Engineer: The target is a bacterial single-stranded DNA-binding protein: MNSVSLTGYLVANIESTEKGFVNFLLIAPRSASPGGTPRTDAIPCSCSGSEAAFAKAYLKKGSNIKVTGSIRVYGKEWCVNVNKISIGT
The starting design is a nanobody, numbered sequentially along its chain: EVQLVESGGGVVQPGGSLRLSCVASRIPYGLYYMAWYRQTPGNQRDWLATILFLSRTNYADSVKGRFTVSRDNAKNTVYLQMNSLRPEDTALYYCRDKIDDYWGQGTLVTVSS

Here is the predicted structure of the unmutated complex.
Amino acid sequence: MNSVSLTGYLVANIESTEKGFVNFLLIAPRSASPGGTPRTDAIPCSCSGSEAAFAKAYLKKGSNIKVTGSIRVYGKEWCVNVNKISIGT
Amino acid sequence: EVQLVESGGGVVQPGGSLRLSCVASRIPYGLYYMAWYRQTPGNQRDWLATILFLSRTNYADSVKGRFTVSRDNAKNTVYLQMNSLRPEDTALYYCRDKIDDYWGQGTLVTVSS
């Protein structure tokens, strides 16, 4: 099984790439250590087709979203290949 | 603290080439969302190129085909290869970390005959 579910927010506006992919970084909060500052992860996400169209139409810097998908690895790089985006509040 | 230091600017004749470097330090998430901008006096900074993860890139129409952005993660460096330079490319060139919105101090490129 290769399945990922993440929630987080965008720190930059959506940018399309050639061939219709949409790439974005999802900032996912980690649990803070006791007494410490909350930490985050920058998760590389990519989508195409209807999810790319949705992202371009509705997502912007500051959007809070949930993504589901799978991990794809390309040599020393990786991303979440997104199957579904849901907007939260 | 995050630092971005541009270098490689200089004076070049029209049709010439330059390669700019942007060395990043203390970038917490890596070079996943880096961009080049340029600015002429009295104007806003103009976006030129973005490099994303998986080496995916976008370019402004004004530089497409002439400029190439690339990245060397082992050296924490982003490059801008500028070919077929024109006098209108004369500007102060900046790199930017778009995740945390940090900017370098810029490197000057002058294209003059």
How does it sit?

Analyst: It lies mainly against the target's strands. All structures and binding effects here come from computational prediction, not experiment. In CDR2, L52, F53, L54 and R56 cover a patch that includes target N23, P44, C45 and C79. CDR1 residues Y29, Y32 and Y33 meet target A42, L25 and E15, respectively. In CDR3, K98 forms a salt bridge with target E15, and I99 touches target V11.

Engineer: What does N to D at position 58, in CDR2, do?

Analyst: It is predicted to be about neutral, so the starting design remains the working design. N58 hydrogen-bonds to the backbone of target S16. The mutant has no reliably placed pose, so what the aspartate does is unknown.

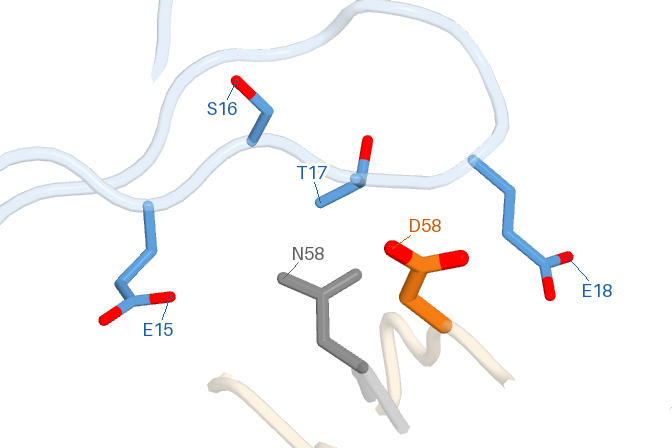
N to D at position 58 near target E15, S16, T17 and E18, with the old side chain gray, the new one orange and target residues blue. Only one of the repeated predictions is pictured each time, with dashes for its possible hydrogen bonds; the text goes by what most predictions agree on, which may be fewer bonds.

Engineer: And L to I at position 52, also in CDR2?

Analyst: This is predicted to strengthen binding greatly, and I52 enters the working design. Leucine touches only target N23, while isoleucine touches both N23 and E15. Branching closer to the backbone may fill the space between them better, although binder F53 loses contact with target C79.

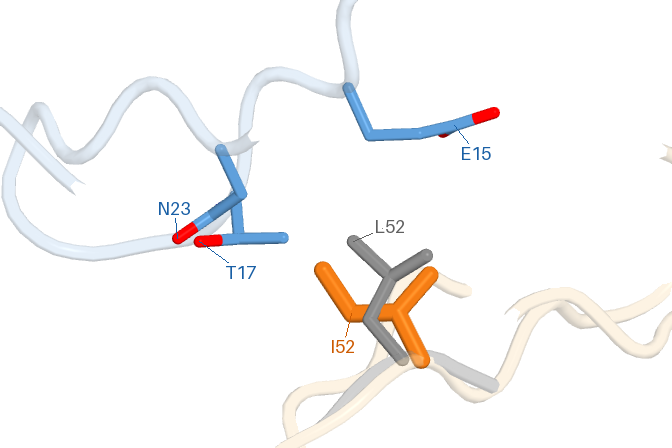
L to I at position 52, with target E15, T17 and N23.

Engineer: What about Y to L at position 33, in CDR1?

Analyst: The mutation is predicted to be beneficial and is carried forward. In the I52 design, tyrosine rests against target A12, E15 and L25 and hydrogen-bonds to the L25 backbone. Leucine keeps only the E15 contact. A smaller side chain may settle more easily here, but the contacts alone don't explain the gain.

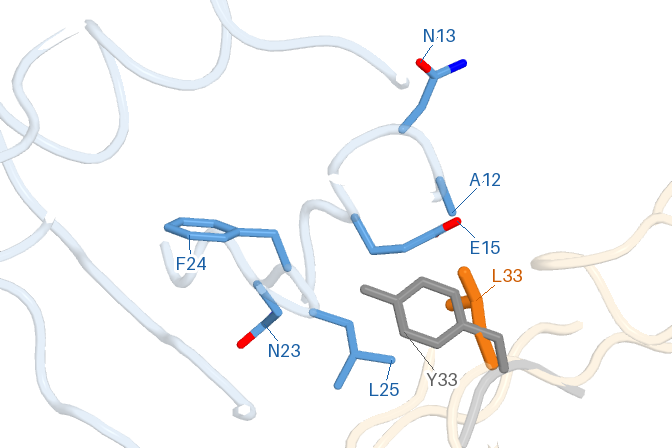
Y to L at position 33, with target A12, E15 and L25 among the residues shown.

Engineer: Suppose we combine L to D at position 33 with F to N at position 53.

Analyst: Together they are predicted to weaken binding, and neither is kept. D33 still touches target E15, but now brings two negative charges together. F53 lies against target N23, F24, P44 and C45, whereas asparagine retains P44 and makes backbone-involving hydrogen bonds with N23 and W78. Charge repulsion and lost nonpolar packing are both plausible causes, and this mutant can't separate them.

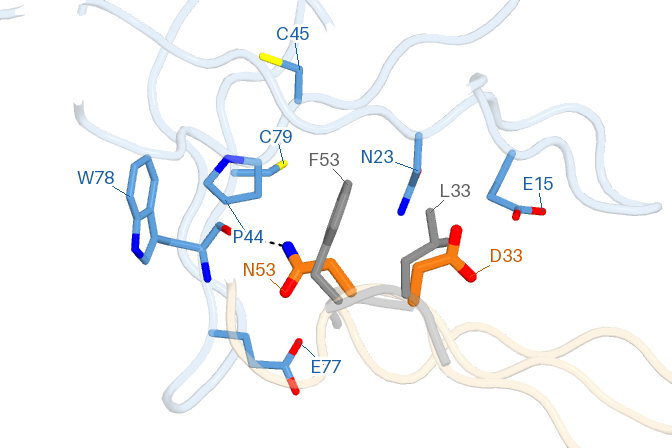
L to D at position 33 and F to N at position 53, with target residues including E15, N23, P44 and W78.

Engineer: How about L to Y at position 33 with L to F at position 54?

Analyst: The pair is predicted to be strongly deleterious, so both leucines stay. L33 touches target E15, and L54 nestles against target Y74, E77, W78 and C79, its backbone hydrogen-bonding to E77. The mutant yields no trustworthy pose. The earlier design with Y33 and I52 does have one and differs only at position 54, which suggests that phenylalanine fits poorly there.

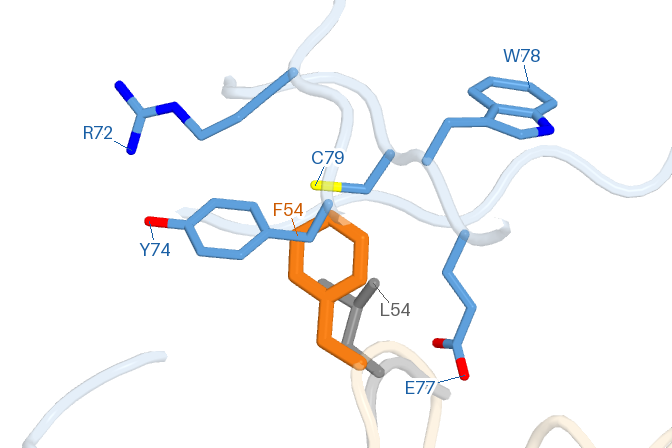
L to F at position 54, with target R72, Y74, E77, W78 and C79.

Engineer: What happens with T to W at position 57, in CDR2?

Analyst: It is predicted to weaken binding and is not adopted. Threonine only grazes target T17 and E18, and tryptophan finds no consistent partner. Binder K64 gains a salt bridge with target E18, so the contacts give no clear reason for the decline.

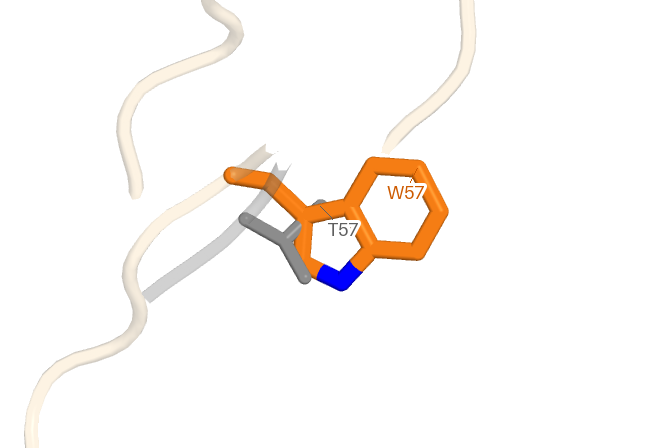
T to W at position 57, with no target residue near enough to draw.

Engineer: And R to K at position 56?

Analyst: That swap is predicted to be deleterious, so arginine stays. R56 lies along target T17 and F21 and hydrogen-bonds to target N23 and S46. Lysine preserves the charge, both hydrogen-bond partners and the T17 contact, but trades packing on F21 for packing on N23. Arginine's flat guanidinium group probably suits the aromatic ring better.

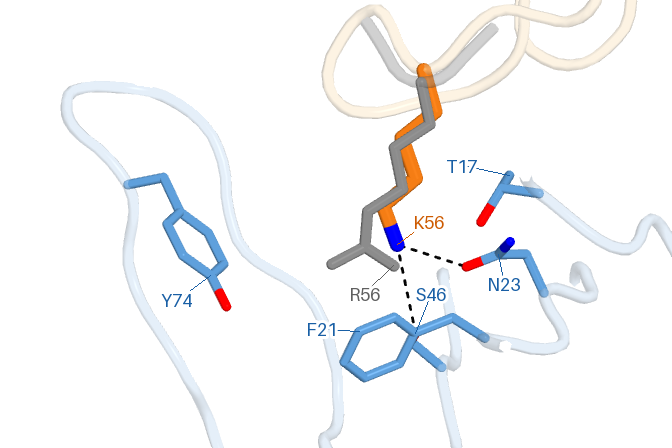
R to K at position 56, with target T17, F21, N23, S46 and Y74.

Engineer: What does Y to L at position 32, in CDR1, do?

Analyst: It is predicted to strengthen binding, and the working design takes it on. Tyrosine touches target L25 and A42, and leucine only L25. However, binder Y29 picks up A42, and binder F53 trades target F24 for L25. The smaller residue may let its neighbors close around this nonpolar patch. The salt bridge between framework R71 and target E77 disappears, so it seems dispensable.

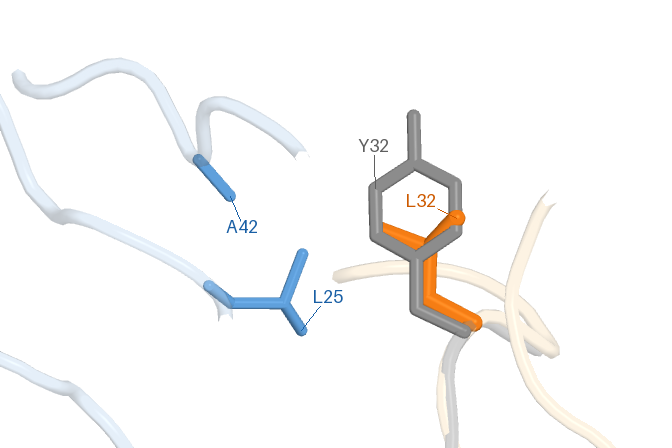
Y to L at position 32, with target L25 and A42.

Engineer: What if we add a hydroxyl, with F to Y at position 53?

Analyst: The mutant is predicted to weaken binding, and F53 remains. Both rings contact target N23, L25, P44 and C45, and tyrosine adds hydrogen bonds to the backbone of target F24 and C45. Those bonds may not repay the cost of stripping water from the hydroxyl and fitting it in.

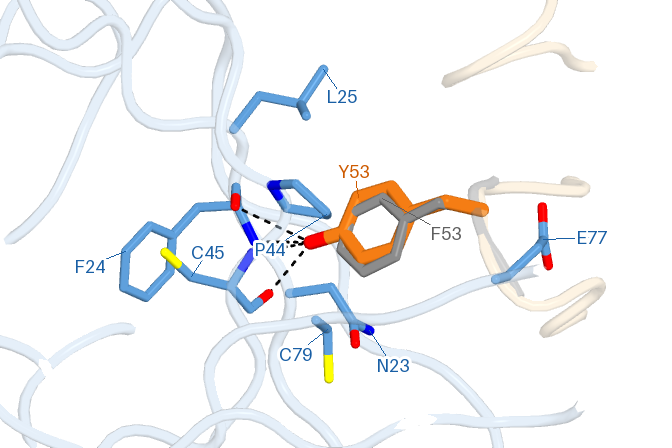
F to Y at position 53, with target residues including N23, F24, L25, P44 and C45.

Engineer: Now take T to W at position 57 together with Y to Q at position 59.

Analyst: This combination is predicted to be beneficial, and both mutations join the working design. T57 has a backbone-to-backbone hydrogen bond with target E18, while W57 just brushes target T17 and E18. Y59 skims E18, and Q59 has no lasting contact. Elsewhere, binder T50 gains target E15 and F53 regains C79, while I52 loses T17 and L54 loses W78.

The effect may be an indirect adjustment of CDR2. Neither mutation can take the credit: W57 alone is predicted to be deleterious in an earlier background, and Q59 has no mutant of its own.

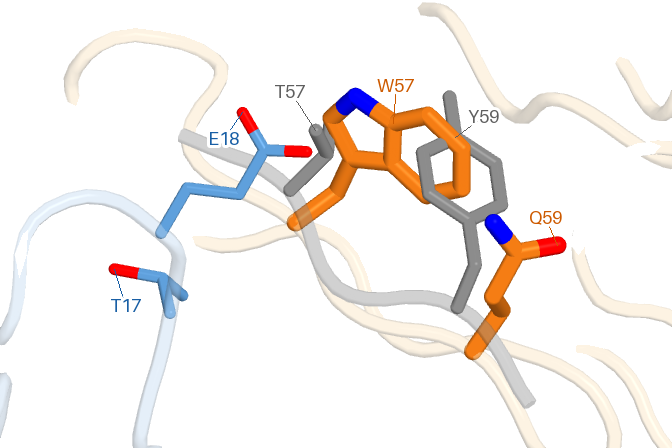
T to W at position 57 and Y to Q at position 59, with target T17 and E18.

Engineer: What about F to N at position 53 by itself?

Analyst: It is predicted to weaken binding sharply and is discarded. Phenylalanine spans target N23, L25, P44, C45 and C79, but asparagine touches only target E77. The nanobody shifts: its Y29 and L33 lose contacts, and framework Y37 and W47 meet target E15. The ring appears to anchor the pose in a way a small polar group cannot.

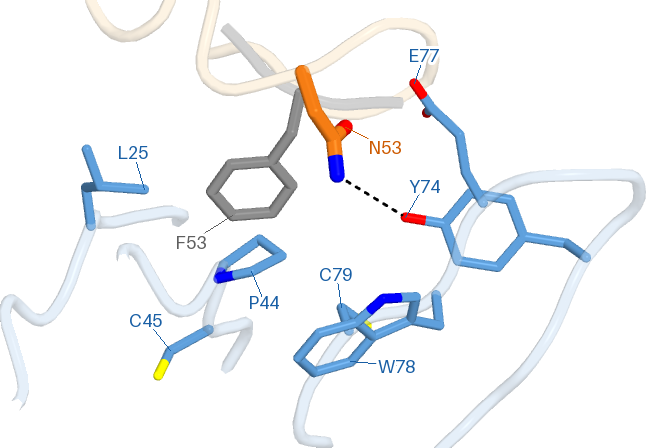
F to N at position 53, with target residues including L25, P44, C45, E77 and C79.

Engineer: And K to R at position 98, in CDR3?

Analyst: This is predicted to be highly deleterious, so lysine stays. Either residue forms a salt bridge with target E15, and the mutant even restores the one between binder R71 and target E77. The contacts don't account for so large a drop.

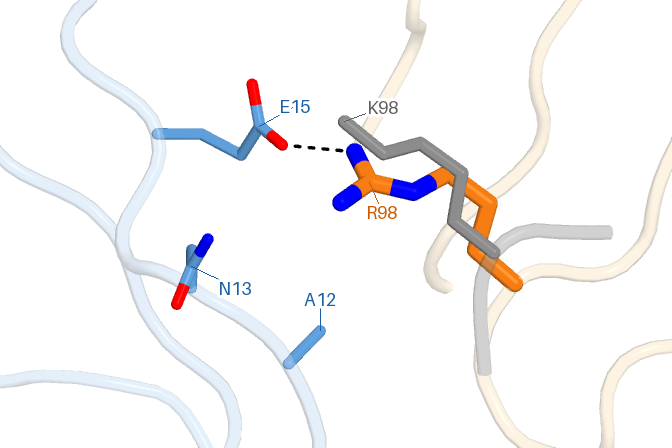
K to R at position 98, with target A12, N13 and E15.

Engineer: How does L to Q at position 54 fare?

Analyst: It is predicted to weaken binding substantially and is left out. Leucine packs against target Y74, E77 and C79, with its backbone hydrogen bond to E77. Glutamine retains only packing on E77. Binder T50 also loses target E15, and R56 loses T17 and F21. A polar amide seems a poor match beside the tyrosine ring and cysteine sulfur.

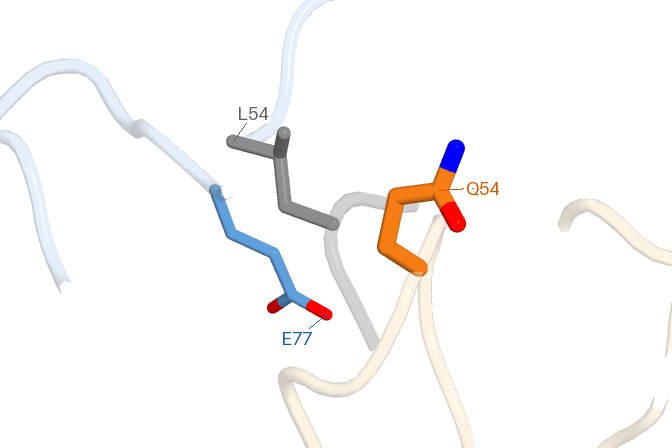
L to Q at position 54 beside target E77, with the old binder superimposed on the new pose.

Engineer: What about T to Q at position 50, in CDR2?

Analyst: That mutation is predicted to be strongly deleterious, and threonine is retained. Both residues touch target E15, and glutamine adds a hydrogen bond to it. However, binder I52 loses E15, Y29 loses I27 and R56 loses F21. The longer side chain may make its bond by displacing useful packing.

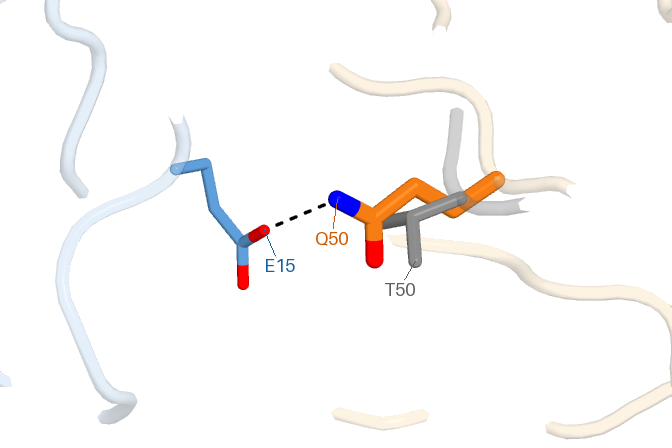
T to Q at position 50, with target E15.

Engineer: And L to R at position 54?

Analyst: It is predicted to weaken binding greatly, so the working design is unchanged. Leucine contacts target Y74, E77 and C79. Arginine could in principle pair with E77, but no dependable pose emerges. Taken with phenylalanine and glutamine, this suggests a site that prefers a compact aliphatic side chain.

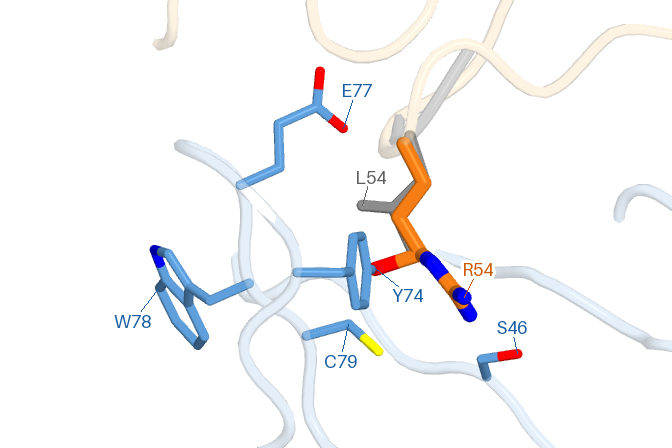
L to R at position 54, with target S46, Y74, E77, W78 and C79.

Engineer: What does R to V at position 56 do?

Analyst: Valine is predicted to be very deleterious and is not kept. It touches target T17 but gives up arginine's contact with F21 and its hydrogen bonds to N23 and S46. Binder L33 and T50 lose target E15, while Y29 leaves I27 for T40 and D41. Together with lysine, this suggests that the site needs both arginine's reach and its broad polar tip.

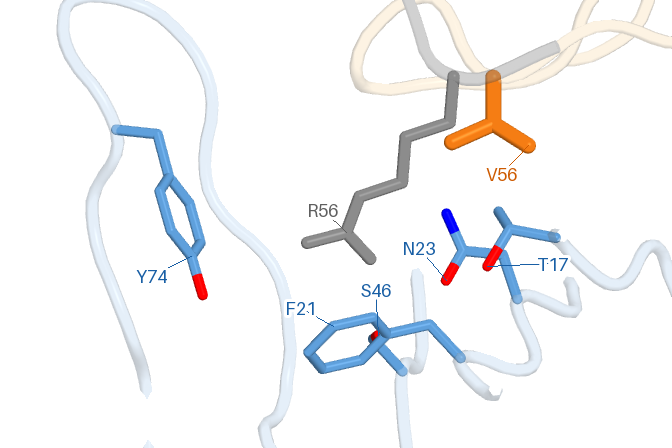
R to V at position 56, with target T17, F21, N23, S46 and Y74.

Engineer: Which design comes out best overall?

Analyst: The one carrying L32, L33, I52, W57 and Q59. It has a confidently modelled interface and is predicted to bind far more strongly than the starting design. Its sequence is: EVQLVESGGGVVQPGGSLRLSCVASRIPYGLLLMAWYRQTPGNQRDWLATIIFLSRWNQADSVKGRFTVSRDNAKNTVYLQMNSLRPEDTALYYCRDKIDDYWGQGTLVTVSS

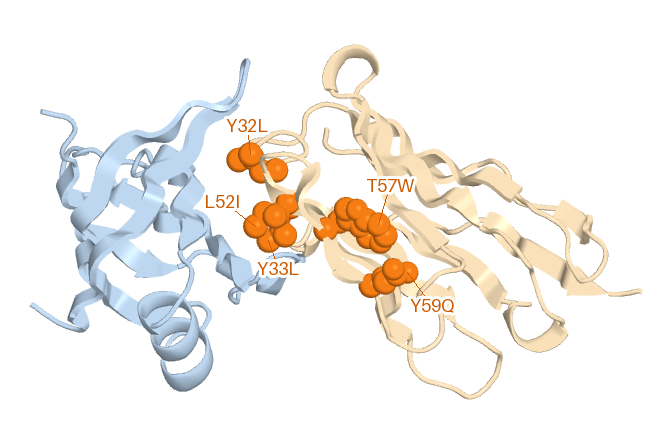
The whole final complex, with the target pale blue, the binder pale orange and side chains that differ from the start as orange spheres.

Engineer: So what does this target want from a binder?

Analyst: The predictions favor an interface centered on CDR2. Binder position 53 wants phenylalanine against target L25, P44, C45 and C79. Position 54 wants leucine beside target Y74, E77 and C79, and position 56 wants arginine, linking target F21, N23 and S46. Around target E15, they favor a small threonine at 50, isoleucine at 52, leucine at 33 and lysine at 98. Leucine at 32 suits target L25, and W57 and Q59 are supported only as a pair.

They disfavor tyrosine at 32 and 33, polar groups at 53, larger or polar residues at 54, shorter ones at 56 and glutamine at 50, and possibly an acid beside target E15. Keeping the charge is not enough at 56 or 98, and an extra hydrogen bond at 50 or 53 is predicted to be worth less than a good fit.